The target is the toxin CcdB from Burkholderiales.

Target sequence: MARFDVYANPGKHATTTPYLLNVQSDLLDDLGSCVVIPLRRLSDFPNVKLSAHLTPVFEINGENYLLETPKLGAVPRRVLKHAVASLTHEHAKITAALDFLFHGY

Starting nanobody, numbered sequentially along the chain: QVQLVESGGGMVQPGGSLRLSCAASGFTFSSELMSWVRRAPGKGPEWVSTIMELFGIISYADSVKGRFTISRDNAKNTLYLQMNSLKPEDTALYYCATDNFYDKDGYDHWGQGTQVTVSS

The two are predicted to dock like this:
Amino acid sequence: MARFDVYANPGKHATTTPYLLNVQSDLLDDLGSCVVIPLRRLSDFPNVKLSAHLTPVFEINGENYLLETPKLGAVPRRVLKHAVASLTHEHAKITAALDFLFHGY
Amino acid sequence: QVQLVESGGGMVQPGGSLRLSCAASGFTFSSELMSWVRRAPGKGPEWVSTIMELFGIISYADSVKGRFTISRDNAKNTLYLQMNSLKPEDTALYYCATDNFYDKDGYDHWGQGTQVTVSS
């Protein structure tokens, strides 16, 4: 498990929230939990004006997904098995969204 | 006081089914992540399954995936484990537990356990 790895949501809500993004630092890998942010299909938001800064959009397997940064939460590491993608190459946009959430700029 | 009481164990033949229950009290059940953990004779604890309301998470150990189903009834403060296609290697004392976020293999509270024995 590495920071910015993308996991399939292992639960009942996989149809509405198909992926979870690990945003916790690799330096904290001894914790039993990690902080994740849900990734939802952009097509679910056809009539909502979205902040590209706070809620960036990423392509995963040919489809666009919205990072719902304000909906972050902690999950046990054991429930996340195999990463299906990595957003490490997008680290700057992800960390900027977290900075915007907590600092407002 | 947090209390967790498991029930529903018993003896079954290979291929059989059992449904375990865990009655919970002393905490806000609907907001707590819950796990089933088992301990086979002479072995340490083995994680079986976790259910968590956040993101709708339901996860299983590879050894039970497709055969076991975790569920919860928040109105009854009860956790369930439906066990199908049981094998002799599923023989263990089964506990329900509340997960500890600080240790990778840690749990805050345990029940007394309910014995499941699968033998011909």

All structures and outcomes here are computed predictions, not measurements.

## Round 1: D103→K and Y107→W

In the binder's CDR3 loop, D103 grazes target G32 and R78, while Y107 rests against R78. Is the variant with D103→K and Y107→W predicted to bind more tightly than the starting design, our first baseline?

Result: Yes, it is predicted to bind more tightly, and it becomes the baseline.

W107 still lies against target R78, while K103 only brushes G32. R78 trades a hydrogen bond to binder K104's backbone for a salt bridge with binder D105, and binder F101 gains a backbone hydrogen bond to target S33. The loop may be settling differently around the arginine, though neither mutation can be credited alone.

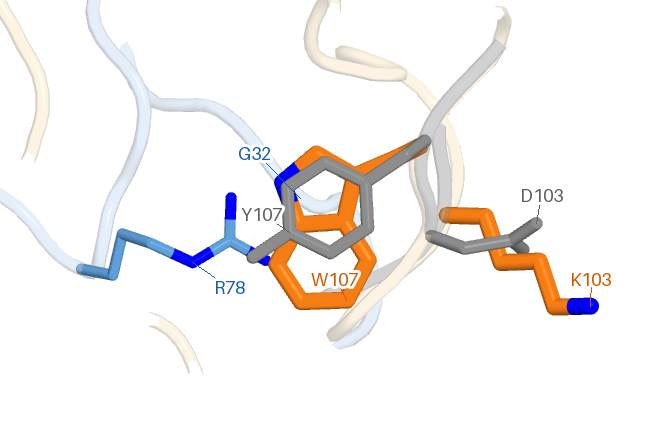
D103→K and Y107→W beside target G32 and R78, with old side chains gray, new ones orange and target residues blue. The close-ups each come from a single predicted structure, whose polar contacts are dashed; the text counts only contacts that most of the models share.

## Round 2: I57→A

Binder I57, in CDR2, nestles against target P10, V75 and V79. What is the verdict on I57→A?

Result: Highly detrimental, according to the prediction.

No reliable pose emerges, so there are no new contacts to inspect. Alanine's lone methyl group probably cannot fill the space between these nonpolar target residues.

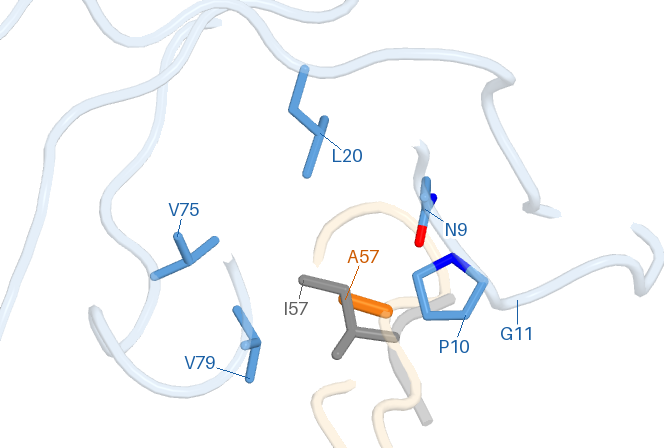
I57→A with target residues including P10, V75 and V79.

## Round 3: I57→F

I57→F puts an aromatic ring where the binder's isoleucine meets target P10, V75 and V79. Would this variant bind more weakly than the baseline, or more strongly?

Result: Much more weakly, the prediction says.

The binder cannot be placed with confidence. Phenylalanine is hydrophobic too, so the likely trouble is the bulk and shape of its rigid ring.

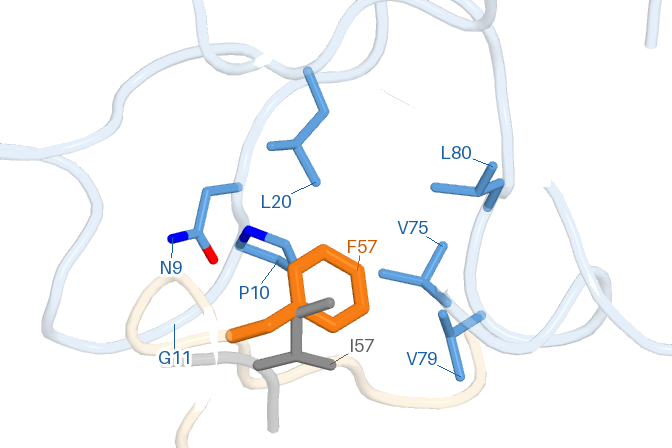
I57→F among target P10, L20, V75 and V79.

## Round 4: Y102→F and K104→D

In CDR3, binder Y102 skims target D30, L31 and G32. Binder K104 leans on D30 and hydrogen-bonds to the backbone of target D29. Is pairing Y102→F with K104→D harmful or helpful?

Result: Harmful to predicted binding, so the baseline stays.

F102 forms a backbone-to-backbone hydrogen bond with target G32, and D104's backbone bonds to target R78. However, binder D105 loses its salt bridge to R78, and binder F101 loses a hydrogen bond to target S33. An acid may be unwelcome near target D29 and D30, although the lost tyrosine hydroxyl could also matter.

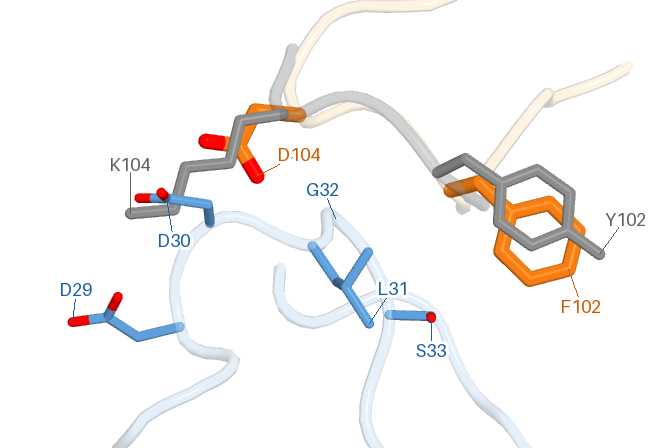
Y102→F and K104→D alongside the target stretch from D29 to S33.

## Round 5: I57→V

I57→V keeps the branching of the binder side chain that touches target P10, V75 and V79, but removes a carbon. Does it reduce affinity?

Result: Yes, predicted affinity decreases.

V57 still reaches target V79 but no longer P10 or V75. The penalty is milder than alanine's, which suggests that partly filling this space recovers part of the benefit.

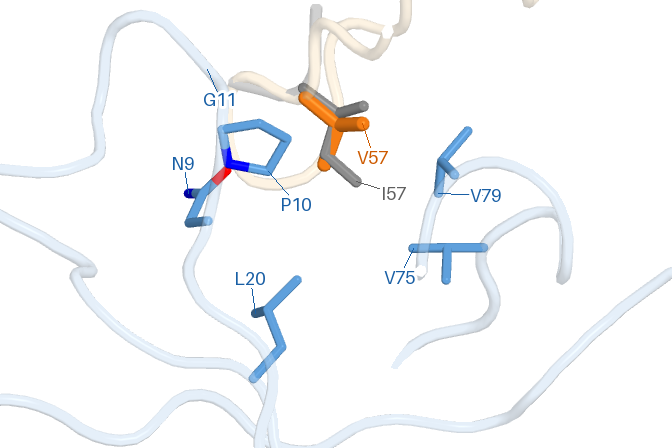
I57→V near target P10, V75 and V79.

## Round 6: G56→E and I57→Q

Binder G56 shares a backbone hydrogen bond with target K12, next to I57's contacts with target P10, V75 and V79. Is the combination of G56→E and I57→Q affinity-enhancing, affinity-reducing or neutral?

Result: Strongly affinity-reducing, as modelled.

The complex has no dependable arrangement. Glutamine may be too polar for this patch, or the loop may need glycine's flexibility. The paired mutations leave both possibilities open.

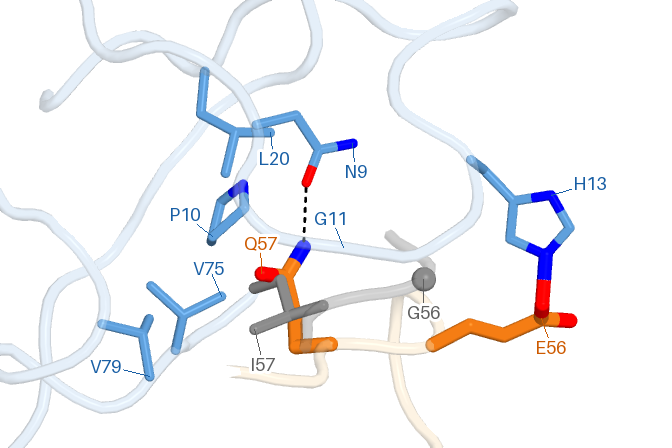
G56→E and I57→Q with target P10, H13, V75 and V79.

## Round 7: I57→Y

I57→Y offers target P10, V75 and V79 a hydroxyl-bearing ring in place of the binder's isoleucine. Does this variant bind more tightly than the baseline?

Result: No; predicted binding is far weaker.

As with phenylalanine, no convincing pose appears. The ring is probably a poor fit, and burying its hydroxyl could add a further cost.

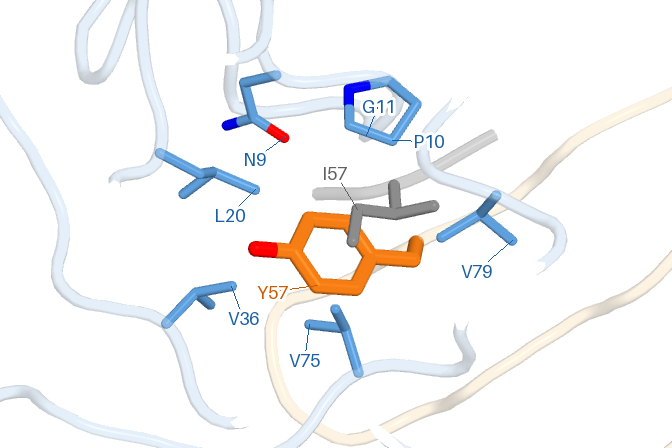
I57→Y amid target P10, L20, V36, V75 and V79.

## Round 8: I57→M

Methionine is about as large as the binder isoleucine lying against target P10, V75 and V79, but is unbranched. What is the verdict on I57→M?

Result: Detrimental to computed binding.

M57 touches the same target residues, so the contacts do not explain the drop. One possibility is that a more flexible side chain costs more to hold in place.

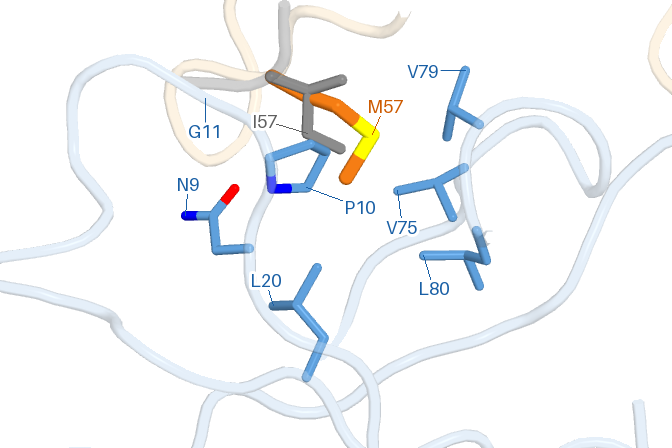
I57→M next to target P10, V75, V79 and L80.

## Round 9: F55→S

Binder F55, in CDR2, sits among target L20, V36, P38, G73 and V75, with its backbone hydrogen-bonded to N9. Would F55→S make binding weaker or stronger?

Result: Far weaker, by prediction.

The variant finds no trustworthy position on the target. Small, polar serine presumably leaves bare the hydrophobic strand surface that the ring covers.

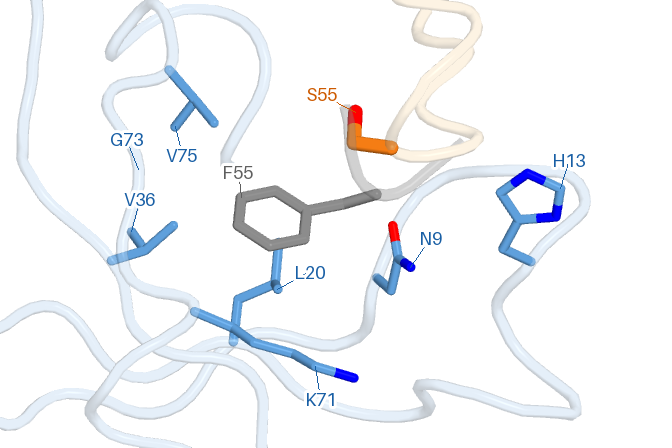
F55→S laid onto the baseline's pose, with target N9, L20, V36, G73 and V75.

## Round 10: I57→Q and D105→N

Binder I57 contacts target P10, V75 and V79, while D105 in CDR3 forms a salt bridge with target R78. Are I57→Q and D105→N together harmful or helpful?

Result: Very harmful, the prediction indicates.

The pose is too uncertain to read. One mutation brings a polar amide to a nonpolar patch and the other removes a charge that pairs with R78, so either or both could be responsible.

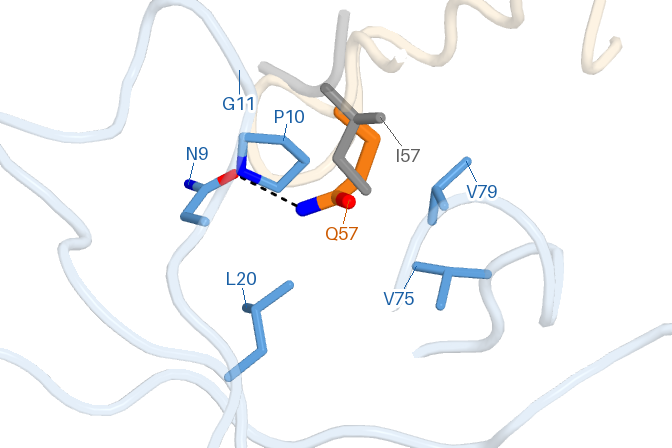
The I57→Q mutation with target P10, V75 and V79.

## Round 11: D99→E

Binder D99, in CDR3, makes a salt bridge with target R78. D99→E keeps the charge and lengthens the side chain by a carbon. Does it reduce affinity?

Result: No, predicted affinity increases, and E99 joins the baseline.

Glutamate retains the salt bridge and also lies against target P76 and R78. The added length seems to supply surface contact without sacrificing the charge pairing.

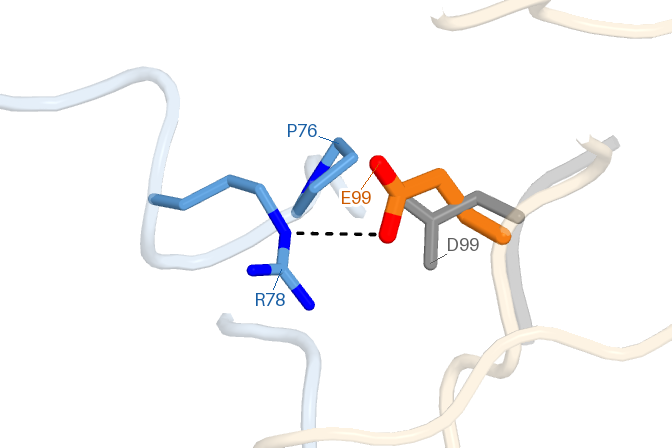
D99→E beside target P76 and R78.

## Round 12: N100→P

Binder N100, also in CDR3, makes only glancing contact with target G32. Should N100→P be classed as affinity-enhancing, affinity-reducing or neutral?

Result: Sharply affinity-reducing in the prediction.

P100 has no consistent target contact. Binder E99 comes away from target P76, and binder S59 loses both its contact with target P10 and its hydrogen bond to V79's backbone. Proline restricts the backbone and lacks an amide hydrogen, so it may reshape CDR3 and shift the binder more widely.

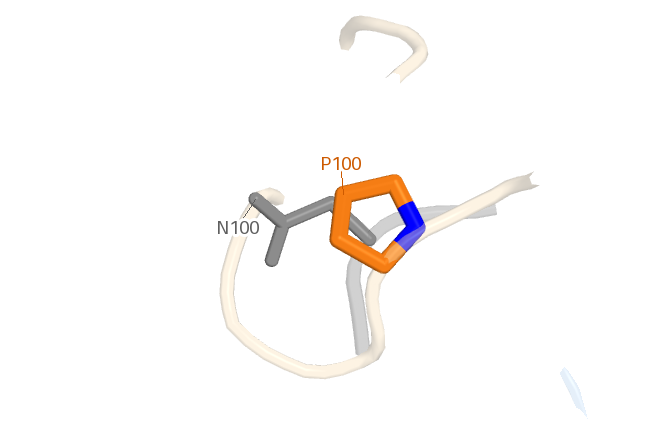
N100→P, with no target residue near enough to be drawn.

## Round 13: I57→F with E99 present

In the baseline that now carries E99, binder I57 still meets target P10, V75 and V79. Does I57→F give tighter binding in this setting?

Result: No; binding is predicted to be much weaker.

This time there is a pose to read. F57 touches target N9, L20 and V79, leaving P10 and V75. Binder G56 loses its backbone bond with target K12, and binder S59 parts from P10. The ring appears to find room at its neighbours' expense.

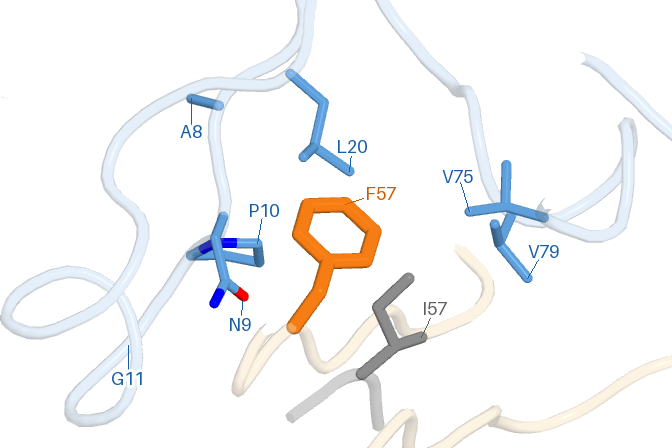
I57→F with target N9, P10, L20, V75 and V79.

## Round 14: M52→S and I57→P

In CDR2, binder M52 covers target V75 and P76, and I57 adjoins P10, V75 and V79. What is the verdict on M52→S plus I57→P?

Result: Severely detrimental, as computed.

No well-defined complex results. Serine gives up hydrophobic bulk and proline may distort the backbone, but their effects cannot be separated here.

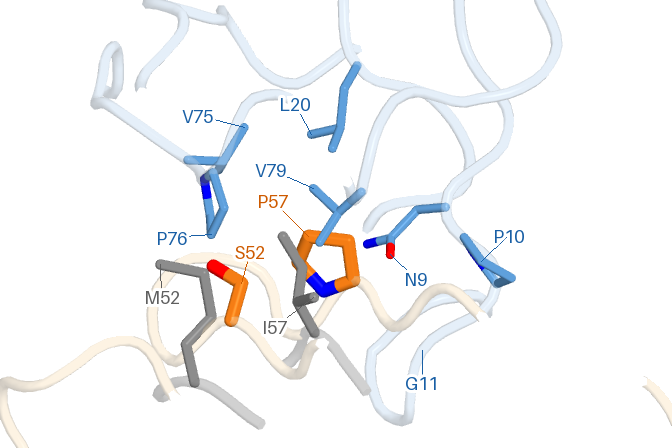
M52→S and I57→P near target P10, V75, P76 and V79.

## Round 15: L33→A

Binder L33, in CDR1, rests on target P76. Would the L33→A variant bind more weakly than the baseline, or more strongly?

Result: Much more strongly, the prediction says, and A33 is carried forward.

Alanine still touches P76. Binder G106 gains a backbone hydrogen bond to target R78, while binder M52 leaves P76 and binder K104 loses its bond to target D29's backbone. These exchanges do not obviously explain so large a gain. Leucine may crowd P76, with alanine letting the surrounding loops settle more comfortably.

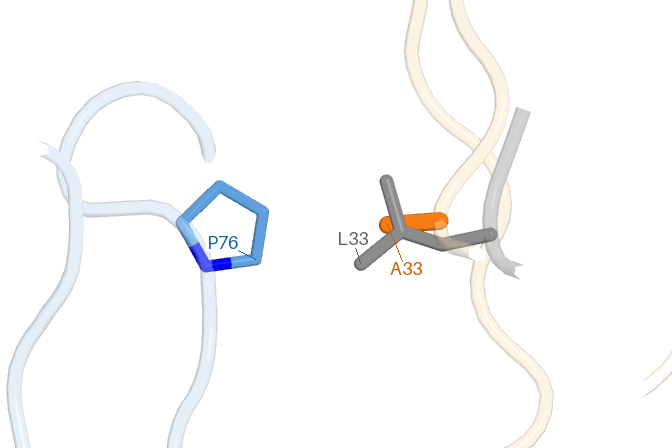
L33→A next to target P76.

## Round 16: F55→L

The ring of binder F55 spans target L20, V36, P38, G73 and V75, and its backbone bonds to N9. Is F55→L, which keeps the position hydrophobic, harmful or helpful?

Result: Very harmful to modelled binding.

L55 reaches only target L20 and P38. The N9 hydrogen bond disappears, as does binder S59's contact with target P10. Taken with the serine variant, this suggests that the site needs the ring's breadth as well as its nonpolar character.

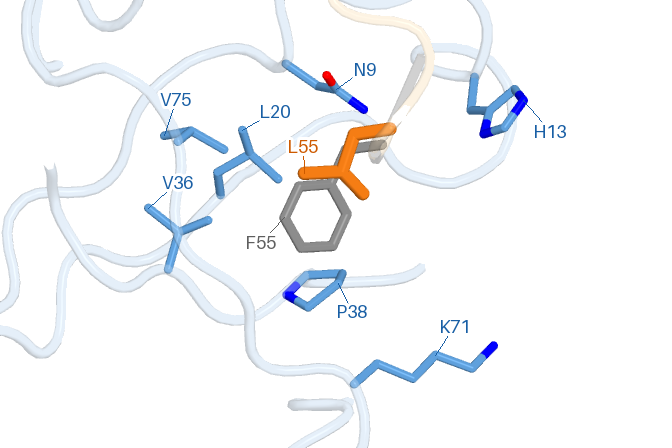
F55→L among target N9, L20, V36, P38 and V75.

## Round 17: T50→N

Binder T50, in CDR2, sits against target V79. Does T50→N reduce affinity?

Result: Yes, affinity is predicted to fall, and threonine stays.

N50 still touches V79, but binder S59 loses its hydrogen bond to that residue's backbone, and binder E99 no longer presses against target R78. Asparagine lacks threonine's methyl group and may be a less comfortable neighbour for a valine.

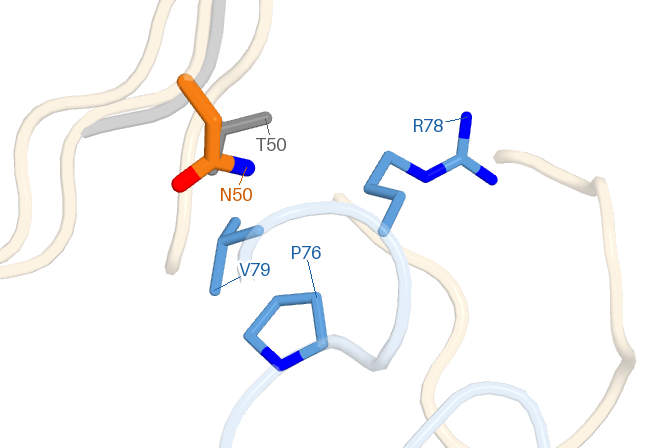
T50→N beside target P76, R78 and V79.

## What this target wants

The best design in the series combines L33→A, D99→E, D103→K and Y107→W. It has a confidently modelled interface and is predicted to bind far better than the start.

Final sequence: QVQLVESGGGMVQPGGSLRLSCAASGFTFSSEAMSWVRRAPGKGPEWVSTIMELFGIISYADSVKGRFTISRDNAKNTLYLQMNSLKPEDTALYYCATENFYKKDGWDHWGQGTQVTVSS

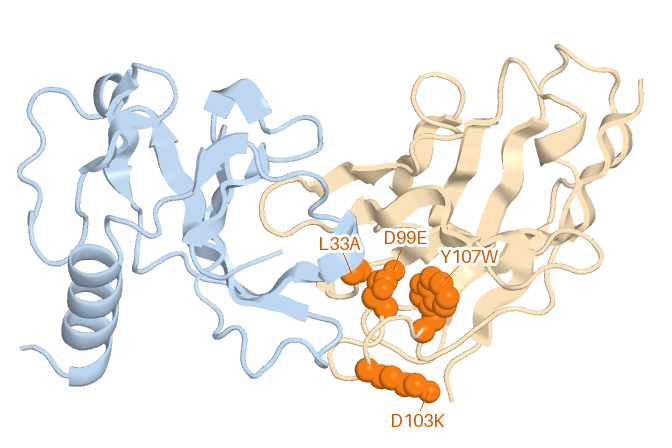
The final complex, with the target pale blue, the binder pale orange and side chains that differ from the start as orange spheres.

The predictions favor a closely fitted hydrophobic CDR2. Binder position 55 does best with phenylalanine spread over target L20, V36, P38, G73 and V75. Position 57 prefers isoleucine against target P10, V75 and V79: valine and methionine fall short, and alanine and the aromatic rings tried fare far worse. Nearby, threonine beats asparagine at binder position 50, and small alanine beats leucine at position 33, facing target P76.

Around target R78, the favored arrangement is a glutamate at binder position 99, supplying both a salt bridge and packing. Binder W107 also lies against that arginine, though its benefit is seen only together with K103. In the final model, binder F101 hydrogen-bonds to the backbone of target G32 and S33, and binder D62 pairs with target K81, but no round varies either position.

The predictions argue against shrinking binder F55, replacing I57 or putting proline at position 100. More tentatively, since the evidence comes from paired mutations, they also discourage an acid at binder position 104, near target D29 and D30.